Engineer: The target is the Kringle domain of the Drosophila melanogaster tyrosine-protein kinase transmembrane receptor Ror.

Target sequence: NCYWEDGSTYRGVANVSASGKPCLRWSWLMKEISDFPELIGQNYCRNPGSVENSPWCFVDSSRERIIELCDIPKC

Starting antibody Fv, numbered sequentially along each chain, heavy (HC) and light (LC): VH: EVQLVESGGGLVQPGGSLRLSCAASGFTNNNYQDNWVRQAPGKGLEWVGQILHKRQSYTTHYAESVKGRFTISRDDSKNSLYLQMNSLKTEDTAVYYCARVDLVNLRNIYWGQGTTVTVSS VL: DIVMTQTPLSLSVTPGQPASISCKSSQSLSFFGGNLFFNWVLQKPGQSPQRLIYEASNRYSGVPDRFSGSGSGTDFTLKISRVEAEDVGVYYCMQRIKKLTFGQGTKLEIK

Structure prediction before any mutation:
């Protein structure tokens, strides 16, 4: 359960952020999820758009769009 | 009340080497990606490179202008970030800043005070 | 890779008057319905850079409410509703997709 390069190809099932917060479903916070079909129906750590250096997810119970990197080691 | 303090700047001849340090204090953990950013006299800010967190295998990335000559490292036990600069050129003359990006709250970016490097004959 | 272009590069403003600074990126910085990767940074004379605006529109703590940011996609704007003497300095837009890339800077002066 590790990621290669920047984790844009990571397809594991980790769904907890580095601080221990549960990842939110991608569909709850993304308006254009159709551009990222791999995210539909799940809350797993991913790196859509290769925008970070490792897998991440949305966290937040207050409706702000906060992201955190996930605690997934590089291979 | 976090703080980043750079040191190690000075005057050096072209072709020479210099090692900069950035000491971090007041941070409660190591969950950061660290960057070096420089500013030549009278010019804007230019990214130099970064070193990622231990979970990201301390991966480094460099601007093309410094690749092969500069090496970034970090020592989490000393809360320190380093920039080893070799084969220095006059165009490397700049104030060097460390910039720290929070991996848990990606909104937080912290800047140091800078240290001056002058590469001159 | 991503190029950040600021206009104007220099701005001279009478105290109390508004100022507006534009930044265009070579690629969209709007992802996932937001502007997560776009920031404004201020460097006052003789000082190190300091954070000003995150996610295009949110002020960092301590930033006066006369500063506002807006925009999305490739076009972003920083406005100062009433410029004060302490606002002098160089304003940089910054993208943070993986690495940090800065615009050329806009020098704000009081005339």
């Amino acid at each position: 359960n590790c990621y290669w390069e920047d984790g844009s190809t990571y397809r594991g099932v980790a769904n907890v952020s580095a601080s221990g917060k549960p990842c939110l479903r991608w569909s709850w916070l993304m308006k254009e999820i159709s551009d990222f079909p791999e995210l539909i129906g799940q809350n797993y750590c991913r790196n859509p758009g290769s925008v970070e250096n490792s897998p991440w997810c949305f966290v937040d119970s207050s409706r702000e769009r906060i992201i955190e990197l996930c605690d997934i080691p590089k291979c | 009340e976090v703080q980043l303090v750079e040191s190690g700047g000075g005057l050096v001849q072209p072709g020479g080497s210099l090692r900069l340090s950035c000491a971090a204090s007041g941070f409660t953990n190591n969950n950061y990606q660290d960057n070096w950013v420089r500013q030549a006299p009278g010019k804007g800010l230019e990214w130099v490179g970064q070193i990622l967190h231990k979970r990201q295998s301390y991966t480094t990335h460099y601007a093309e202008s410094v690749k092969g000559r500069f090496t970034i490292s970090r020592d989490d036990s000393k809360n320190s970030l380093y920039l080893q600069m070799n084969s220095l050129k006059t165009e490397d003359t700049a104030v060097y800043y460390c910039a720290r990006v929070d991996l848990v709250n990606l909104r937080n970016i912290y800047w140091g005070q800078g240290t001056t490097v002058t590469v001159s004959s | 890779d991503i190029v950040m272009t600021q206009t104007p590069l220099s701005l001279s403003v009478t105290p109390g008057q508004p100022a507006s600074i534009s930044c265009k990126s070579s690629q969209s910085l709007s992802f996932f319905g937001g502007n997560l990767f776009f920031n404004w940074v201020l460097q006052k004379p003789g000082q190190s850079p300091q954070r000003l605006i995150y996610e295009a529109s949110n002020r960092y703590s301590g930033v006066p409410d006369r500063f506002s940011g807006s925009g999305s996609g490739t076009d972003f704007t920083l406005k100062i509703s009433r410029v004060e003497a302490e606002d002098v300095g160089v304003y940089y837009c910054m993208q943070r997709i993986k690495k940090l890339t800065f615009g050329q800077g806009t020098k704000l002066e009081i005339k």

Analyst: Every structure and binding outcome here is predicted, not measured.

Engineer: For the first round, categorise LC G34L, in CDR-L1: affinity-enhancing, affinity-reducing or affinity-neutral.

Analyst: Strongly affinity-enhancing, as predicted, so it becomes the current lead. Glycine only grazes target R65, whereas leucine packs against target F58, which LC F32 gives up. Covering that aromatic side chain with leucine plausibly helps, as may a new backbone hydrogen bond between HC L106 and target I67.

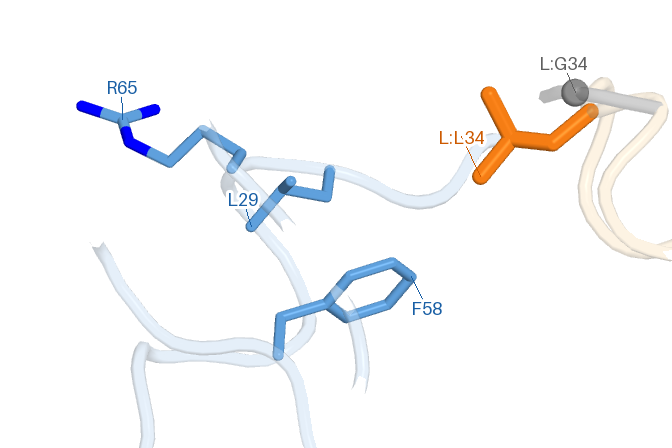
LC G34L, with the old residue gray, the new one orange, and target L29, F58 and R65 blue. Only one of the repeated predictions is pictured each time, with dashes for its possible hydrogen bonds; the discussion ignores those that don't recur across predictions.

Engineer: Does HC S57Y, in CDR-H2, compromise recognition?

Analyst: Yes, predicted recognition is severely compromised. Tyrosine keeps serine's contact with target K74 and adds a hydrogen bond to its backbone, but HC T59 loses its own bond to K74, and HC Q56 stops packing against target S54. The bulky ring may displace its neighbours.

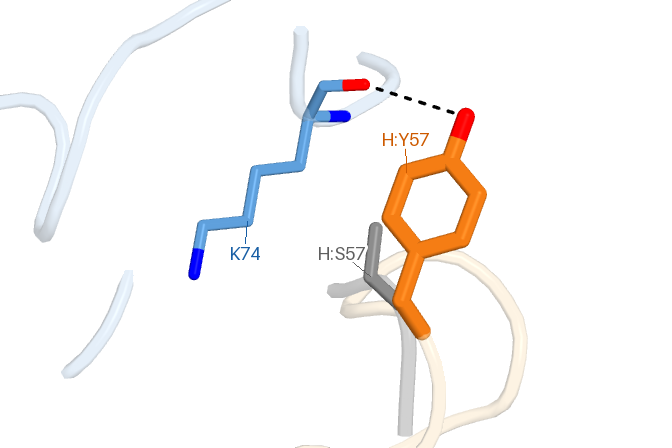
HC S57Y beside target K74.

Engineer: Is HC Q50T in CDR-H2, with HC N105A and R107Y in CDR-H3, better, worse or the same as the current lead?

Analyst: About the same in the model. HC position 50 loses a faint contact with target N53, 105 shifts from target I66 to R65, and 107 trades a salt bridge with target E64 for contacts with E52 and I67. HC L103 also loses its backbone bond to target L69, so gains and losses may cancel.

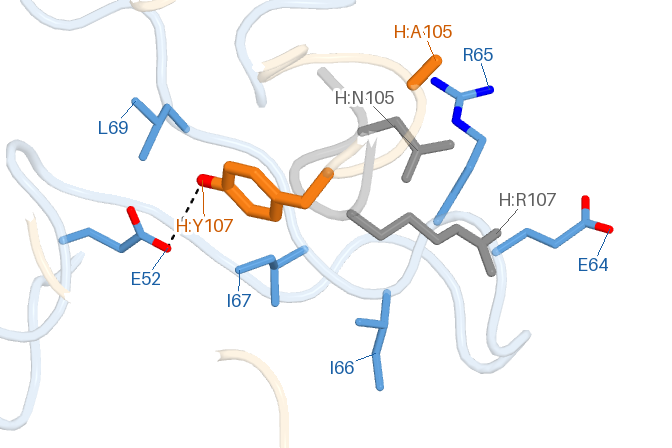
HC N105A and R107Y among target E52, E64, R65, I66 and I67.

Engineer: Is binding lost with HC R55S in CDR-H2 plus HC V104Y in CDR-H3?

Analyst: No, predicted binding is preserved. Serine gives up arginine's salt bridge to target D71 but keeps the backbone hydrogen bond with K74. Tyrosine rests on target A18 and S19 as valine does, though without E68. The current lead stays.

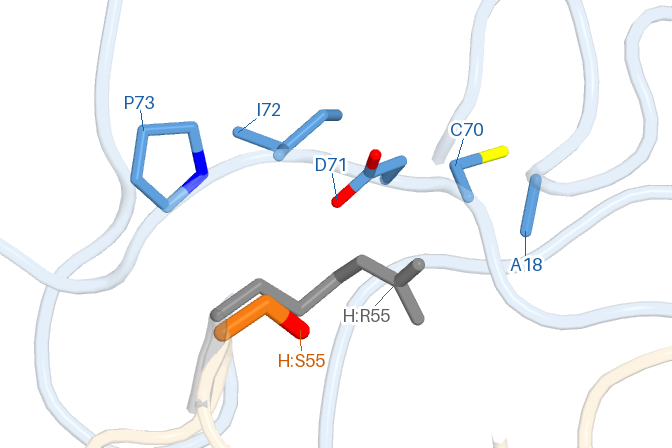
HC R55S near target D71, I72 and P73.

Engineer: Claim: HC R107H binds better than the current lead. Agree or disagree?

Analyst: Disagree; the prediction is that it probably binds worse. The salt bridge with target E64 disappears, and the shorter, mostly neutral histidine only brushes I66. The earlier tyrosine variant also loses that bridge, but may compensate through its new contacts or accompanying mutations.

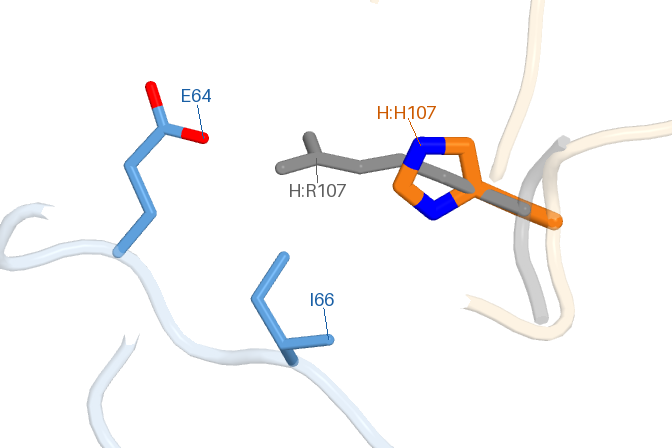
HC R107H with target E64 and I66.

Engineer: Does HC R55S alone tend to improve or spoil binding?

Analyst: It seems to do neither in the model. Again the bridge to target D71 goes while the backbone bond with K74 stays, suggesting that this charge pair adds little.

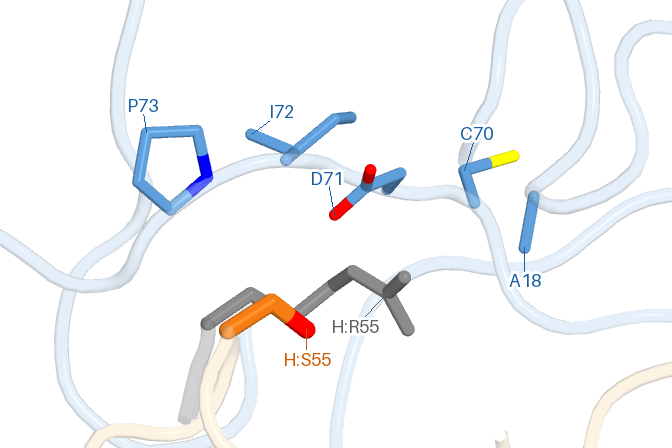
HC R55S beside target C70 through P73.

Engineer: Categorise HC R55H together with HC L103V, in CDR-H3: enhancing, reducing or neutral for affinity.

Analyst: Predicted to be affinity-enhancing, and both carry forward. Histidine replaces the salt bridge to target D71 with a hydrogen bond and keeps the K74 backbone bond. Valine retains leucine's packing and backbone bond with target L69. Such similar contacts don't explain the gain, and neither mutation can take sole credit.

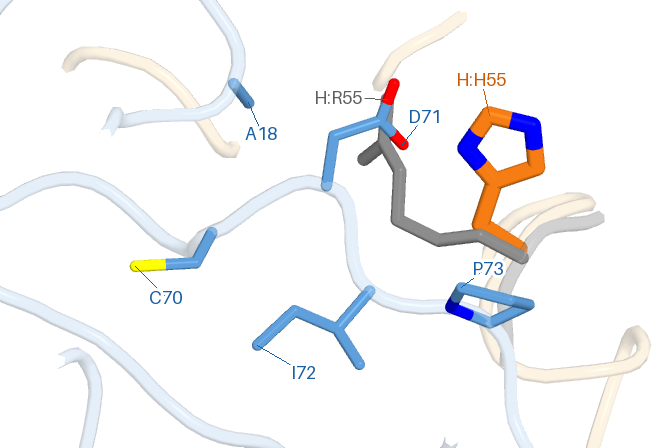
HC R55H near target D71, I72 and P73.

Engineer: Does HC H55L compromise recognition?

Analyst: Yes, modelled recognition suffers. Leucine still touches target D71 but cannot hydrogen-bond to it through its side chain. It also loses the backbone bond with target K74 that arginine, serine and histidine all keep, and HC S57 and T59 let go of K74 too. A polar residue may hold this loop in place better.

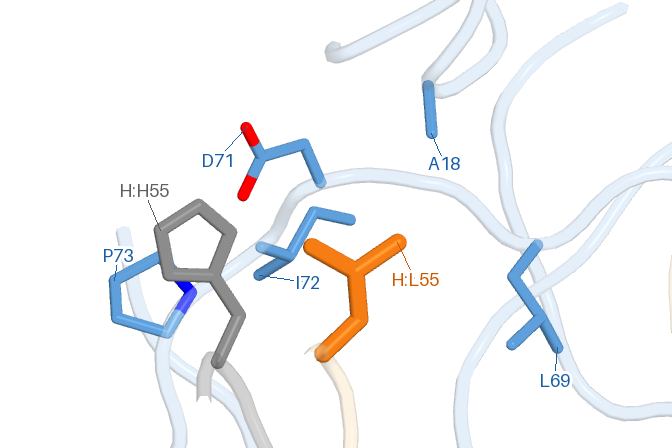
HC H55L near target L69, D71 and P73.

Engineer: Is HC V104Y alone better, worse or the same as the current lead?

Analyst: The same, by prediction. The ring keeps target A18 and S19 and drops E68, so this spot appears to accept extra bulk without rewarding it.

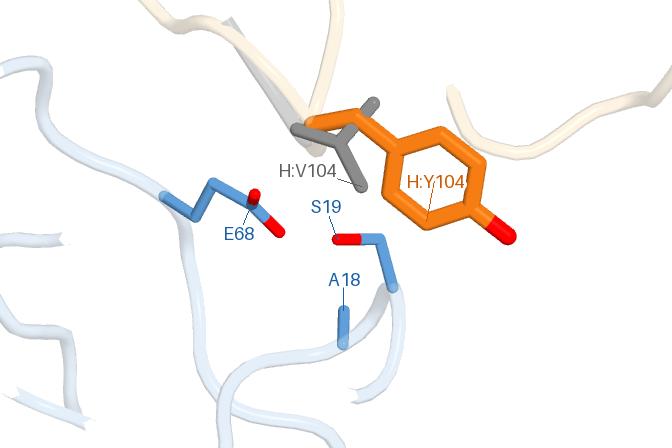
HC V104Y with target A18, S19 and E68.

Engineer: Is binding lost with HC S57G?

Analyst: No, it's expected to be preserved. Glycine keeps only a trace of serine's contact with target K74. That packing seems dispensable, which fits tyrosine's problem being its size.

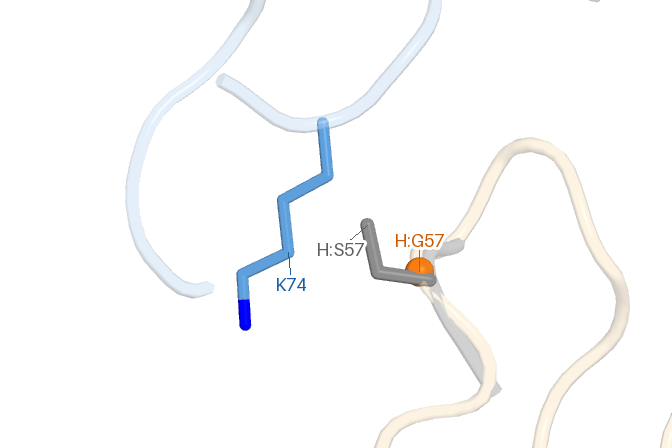
HC S57G beside target K74.

Engineer: Claim: HC V104H binds better than the current lead. Agree or disagree?

Analyst: Disagree; computed binding is about equal. Histidine meets the same target residues as valine, A18, S19 and E68, so a polar ring appears acceptable too.

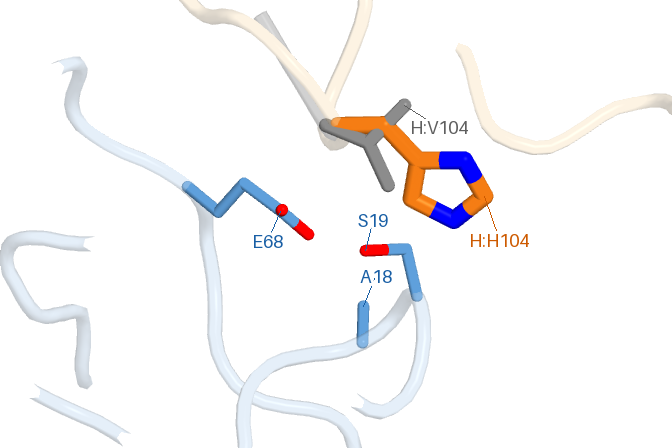
HC V104H with target A18, S19 and E68.

Engineer: Do HC H53I and H55S in CDR-H2, combined with HC V104Y, improve or spoil binding?

Analyst: They improve predicted binding, and all three join the current lead. HC position 53 has no stable target contact before or after. Serine drops target D71 but keeps the K74 backbone bond, while tyrosine covers A18, S19 and E68 as valine does. HC L106 regains the backbone bond with target I67 that the previous lead lacks. However, V104Y alone also restores it without benefit, so the contacts leave this gain unexplained.

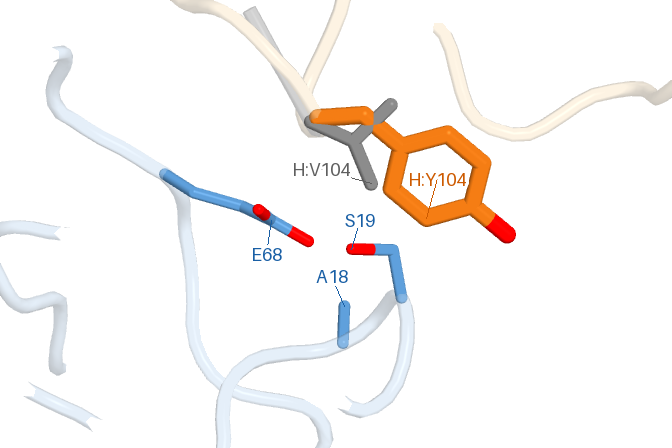
HC V104Y beside target A18, S19 and E68.

Engineer: Categorise HC Q33N, in CDR-H1: enhancing, reducing or neutral.

Analyst: Affinity-reducing, in the prediction. Glutamine lightly touches target N53 and L69; the shorter asparagine reaches only L69. The cost may be indirect: although new hydrogen bonds form in CDR-H2, HC Q56 leaves target S54 and HC S57 leaves target K74.

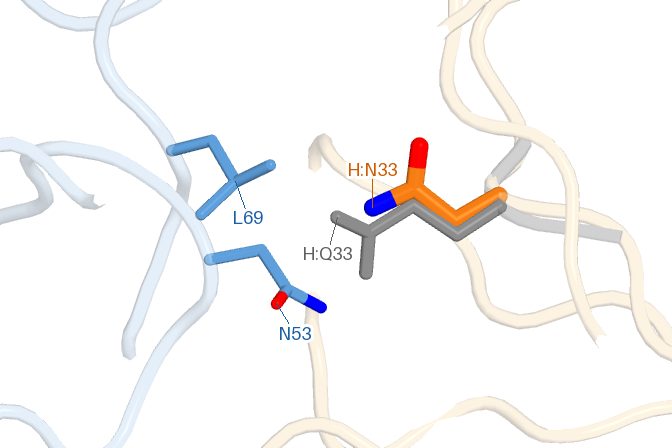
HC Q33N with target N53 and L69.

Engineer: Do HC S55R, V103L and Y104V together compromise recognition?

Analyst: Yes, predicted recognition falls sharply. These starting residues restore the salt bridge to target D71 and keep the L69 contacts, but lose E68. HC N105 also leaves target I66, and HC L106 loses its backbone bond to target I67. CDR-H3 may sit less well, though no single mutation can be blamed.

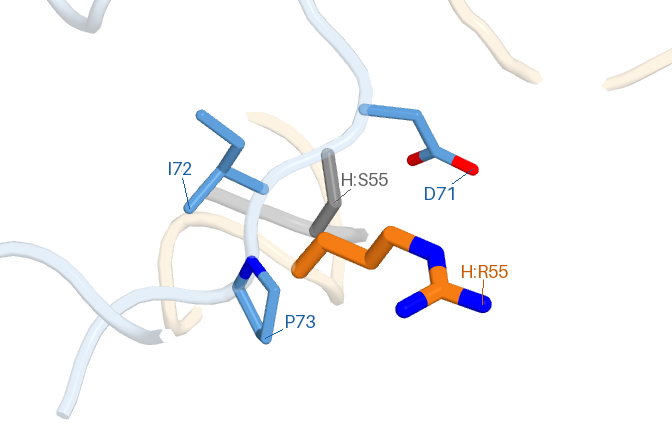
HC S55R near target D71, I72 and P73.

Engineer: Is HC Y104K with LC F32I, in CDR-L1, better, worse or the same?

Analyst: The same, as modelled. Lysine keeps target A18 and S19 but not E68. Isoleucine holds target M30 and F36 and adds F58, but loses phenylalanine's contacts with P48, V51 and W56 and its K31 backbone bond. LC F31 picks up target F36, P48 and G49, perhaps compensating on this hydrophobic patch.

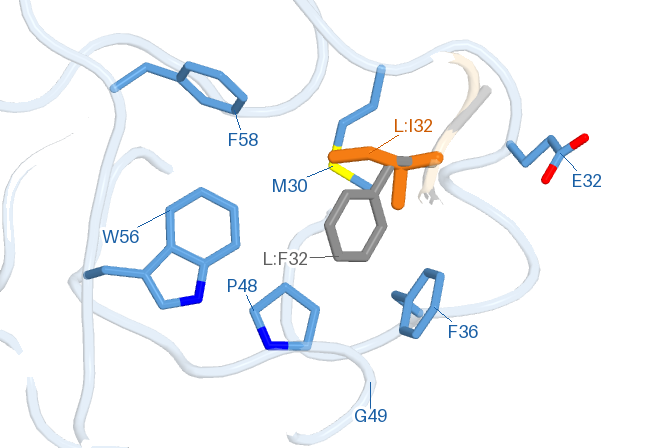
LC F32I among target M30, F36, P48, W56 and F58.

Engineer: Is binding lost with HC V103G?

Analyst: No, predicted binding holds. Glycine loses valine's packing against target L69 but keeps the backbone bond, and HC Q33 now packs there instead. The main chain may matter more than the side chain here.

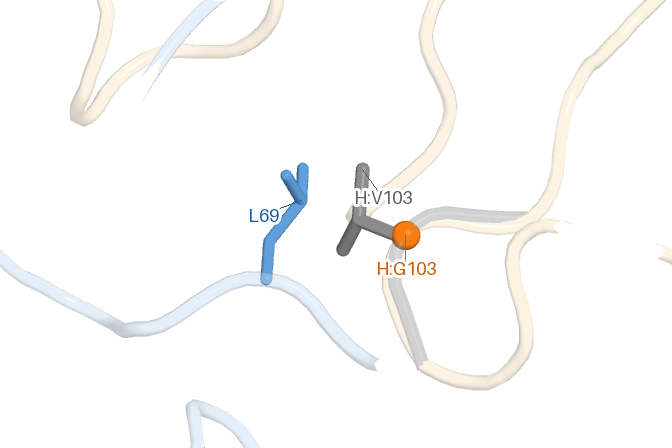
HC V103G beside target L69.

Engineer: Claim: HC Q33I with HC L52G, in CDR-H2, binds better than the current lead. Agree or disagree?

Analyst: Disagree; it's predicted to be about equal. Both positions lose contact with target N53, and isoleucine still skims L69. New hydrogen bonds from HC Q50 to target N53 and HC S55 to target D71 also appear with Q33N, so they don't explain the different outcome. Keeping the HC Q56 and S57 contacts might.

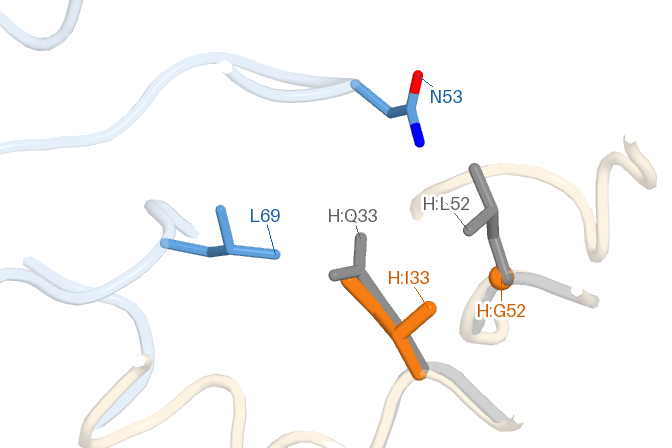
HC Q33I and L52G with target N53 and L69.

Engineer: Which design is best overall?

Analyst: The lead from round twelve, which differs from the start by LC G34L and HC H53I, R55S, L103V and V104Y. It is predicted to bind far better than the start, with a confidently modelled interface.

Its sequence: VH: EVQLVESGGGLVQPGGSLRLSCAASGFTNNNYQDNWVRQAPGKGLEWVGQILIKSQSYTTHYAESVKGRFTISRDDSKNSLYLQMNSLKTEDTAVYYCARVDVYNLRNIYWGQGTTVTVSS VL: DIVMTQTPLSLSVTPGQPASISCKSSQSLSFFGLNLFFNWVLQKPGQSPQRLIYEASNRYSGVPDRFSGSGSGTDFTLKISRVEAEDVGVYYCMQRIKKLTFGQGTKLEIK

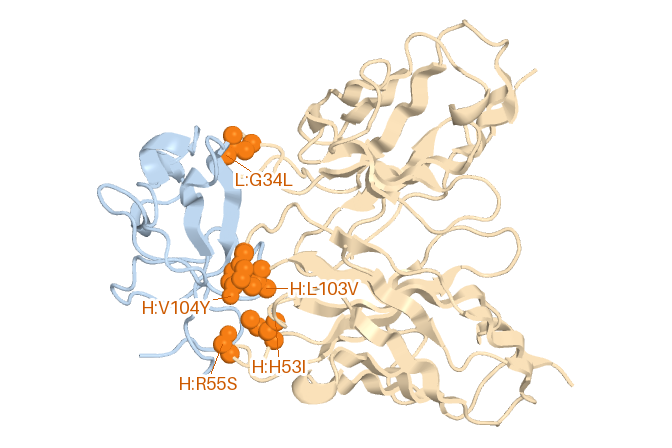
The final complex, with the target pale blue, the binder pale orange and the side chains that differ from the start as orange spheres.

Engineer: What does this target want from a binder?

Analyst: The predictions favor hydrophobic CDR-L1 side chains, most clearly leucine at LC 34 against target F58, alongside LC F31 and F32 on the patch around target M30, F36 and V51. They also favor backbone hydrogen bonds from HC 103 and 106 to target L69 and I67, and from a polar HC 55 to target K74, with no need for a salt bridge to D71.

The best model pairs HC R107, LC R96 and LC K98 with target E64, E52 and D6 respectively, though those two LC positions are untested. HC 103 accepts valine or glycine, HC 104 tolerates varied side chains, and HC 57 is best kept small. The predictions disfavor tyrosine at HC 57, leucine at HC 55, asparagine at HC 33, reverting HC 55, 103 and 104 together, and probably histidine at HC 107.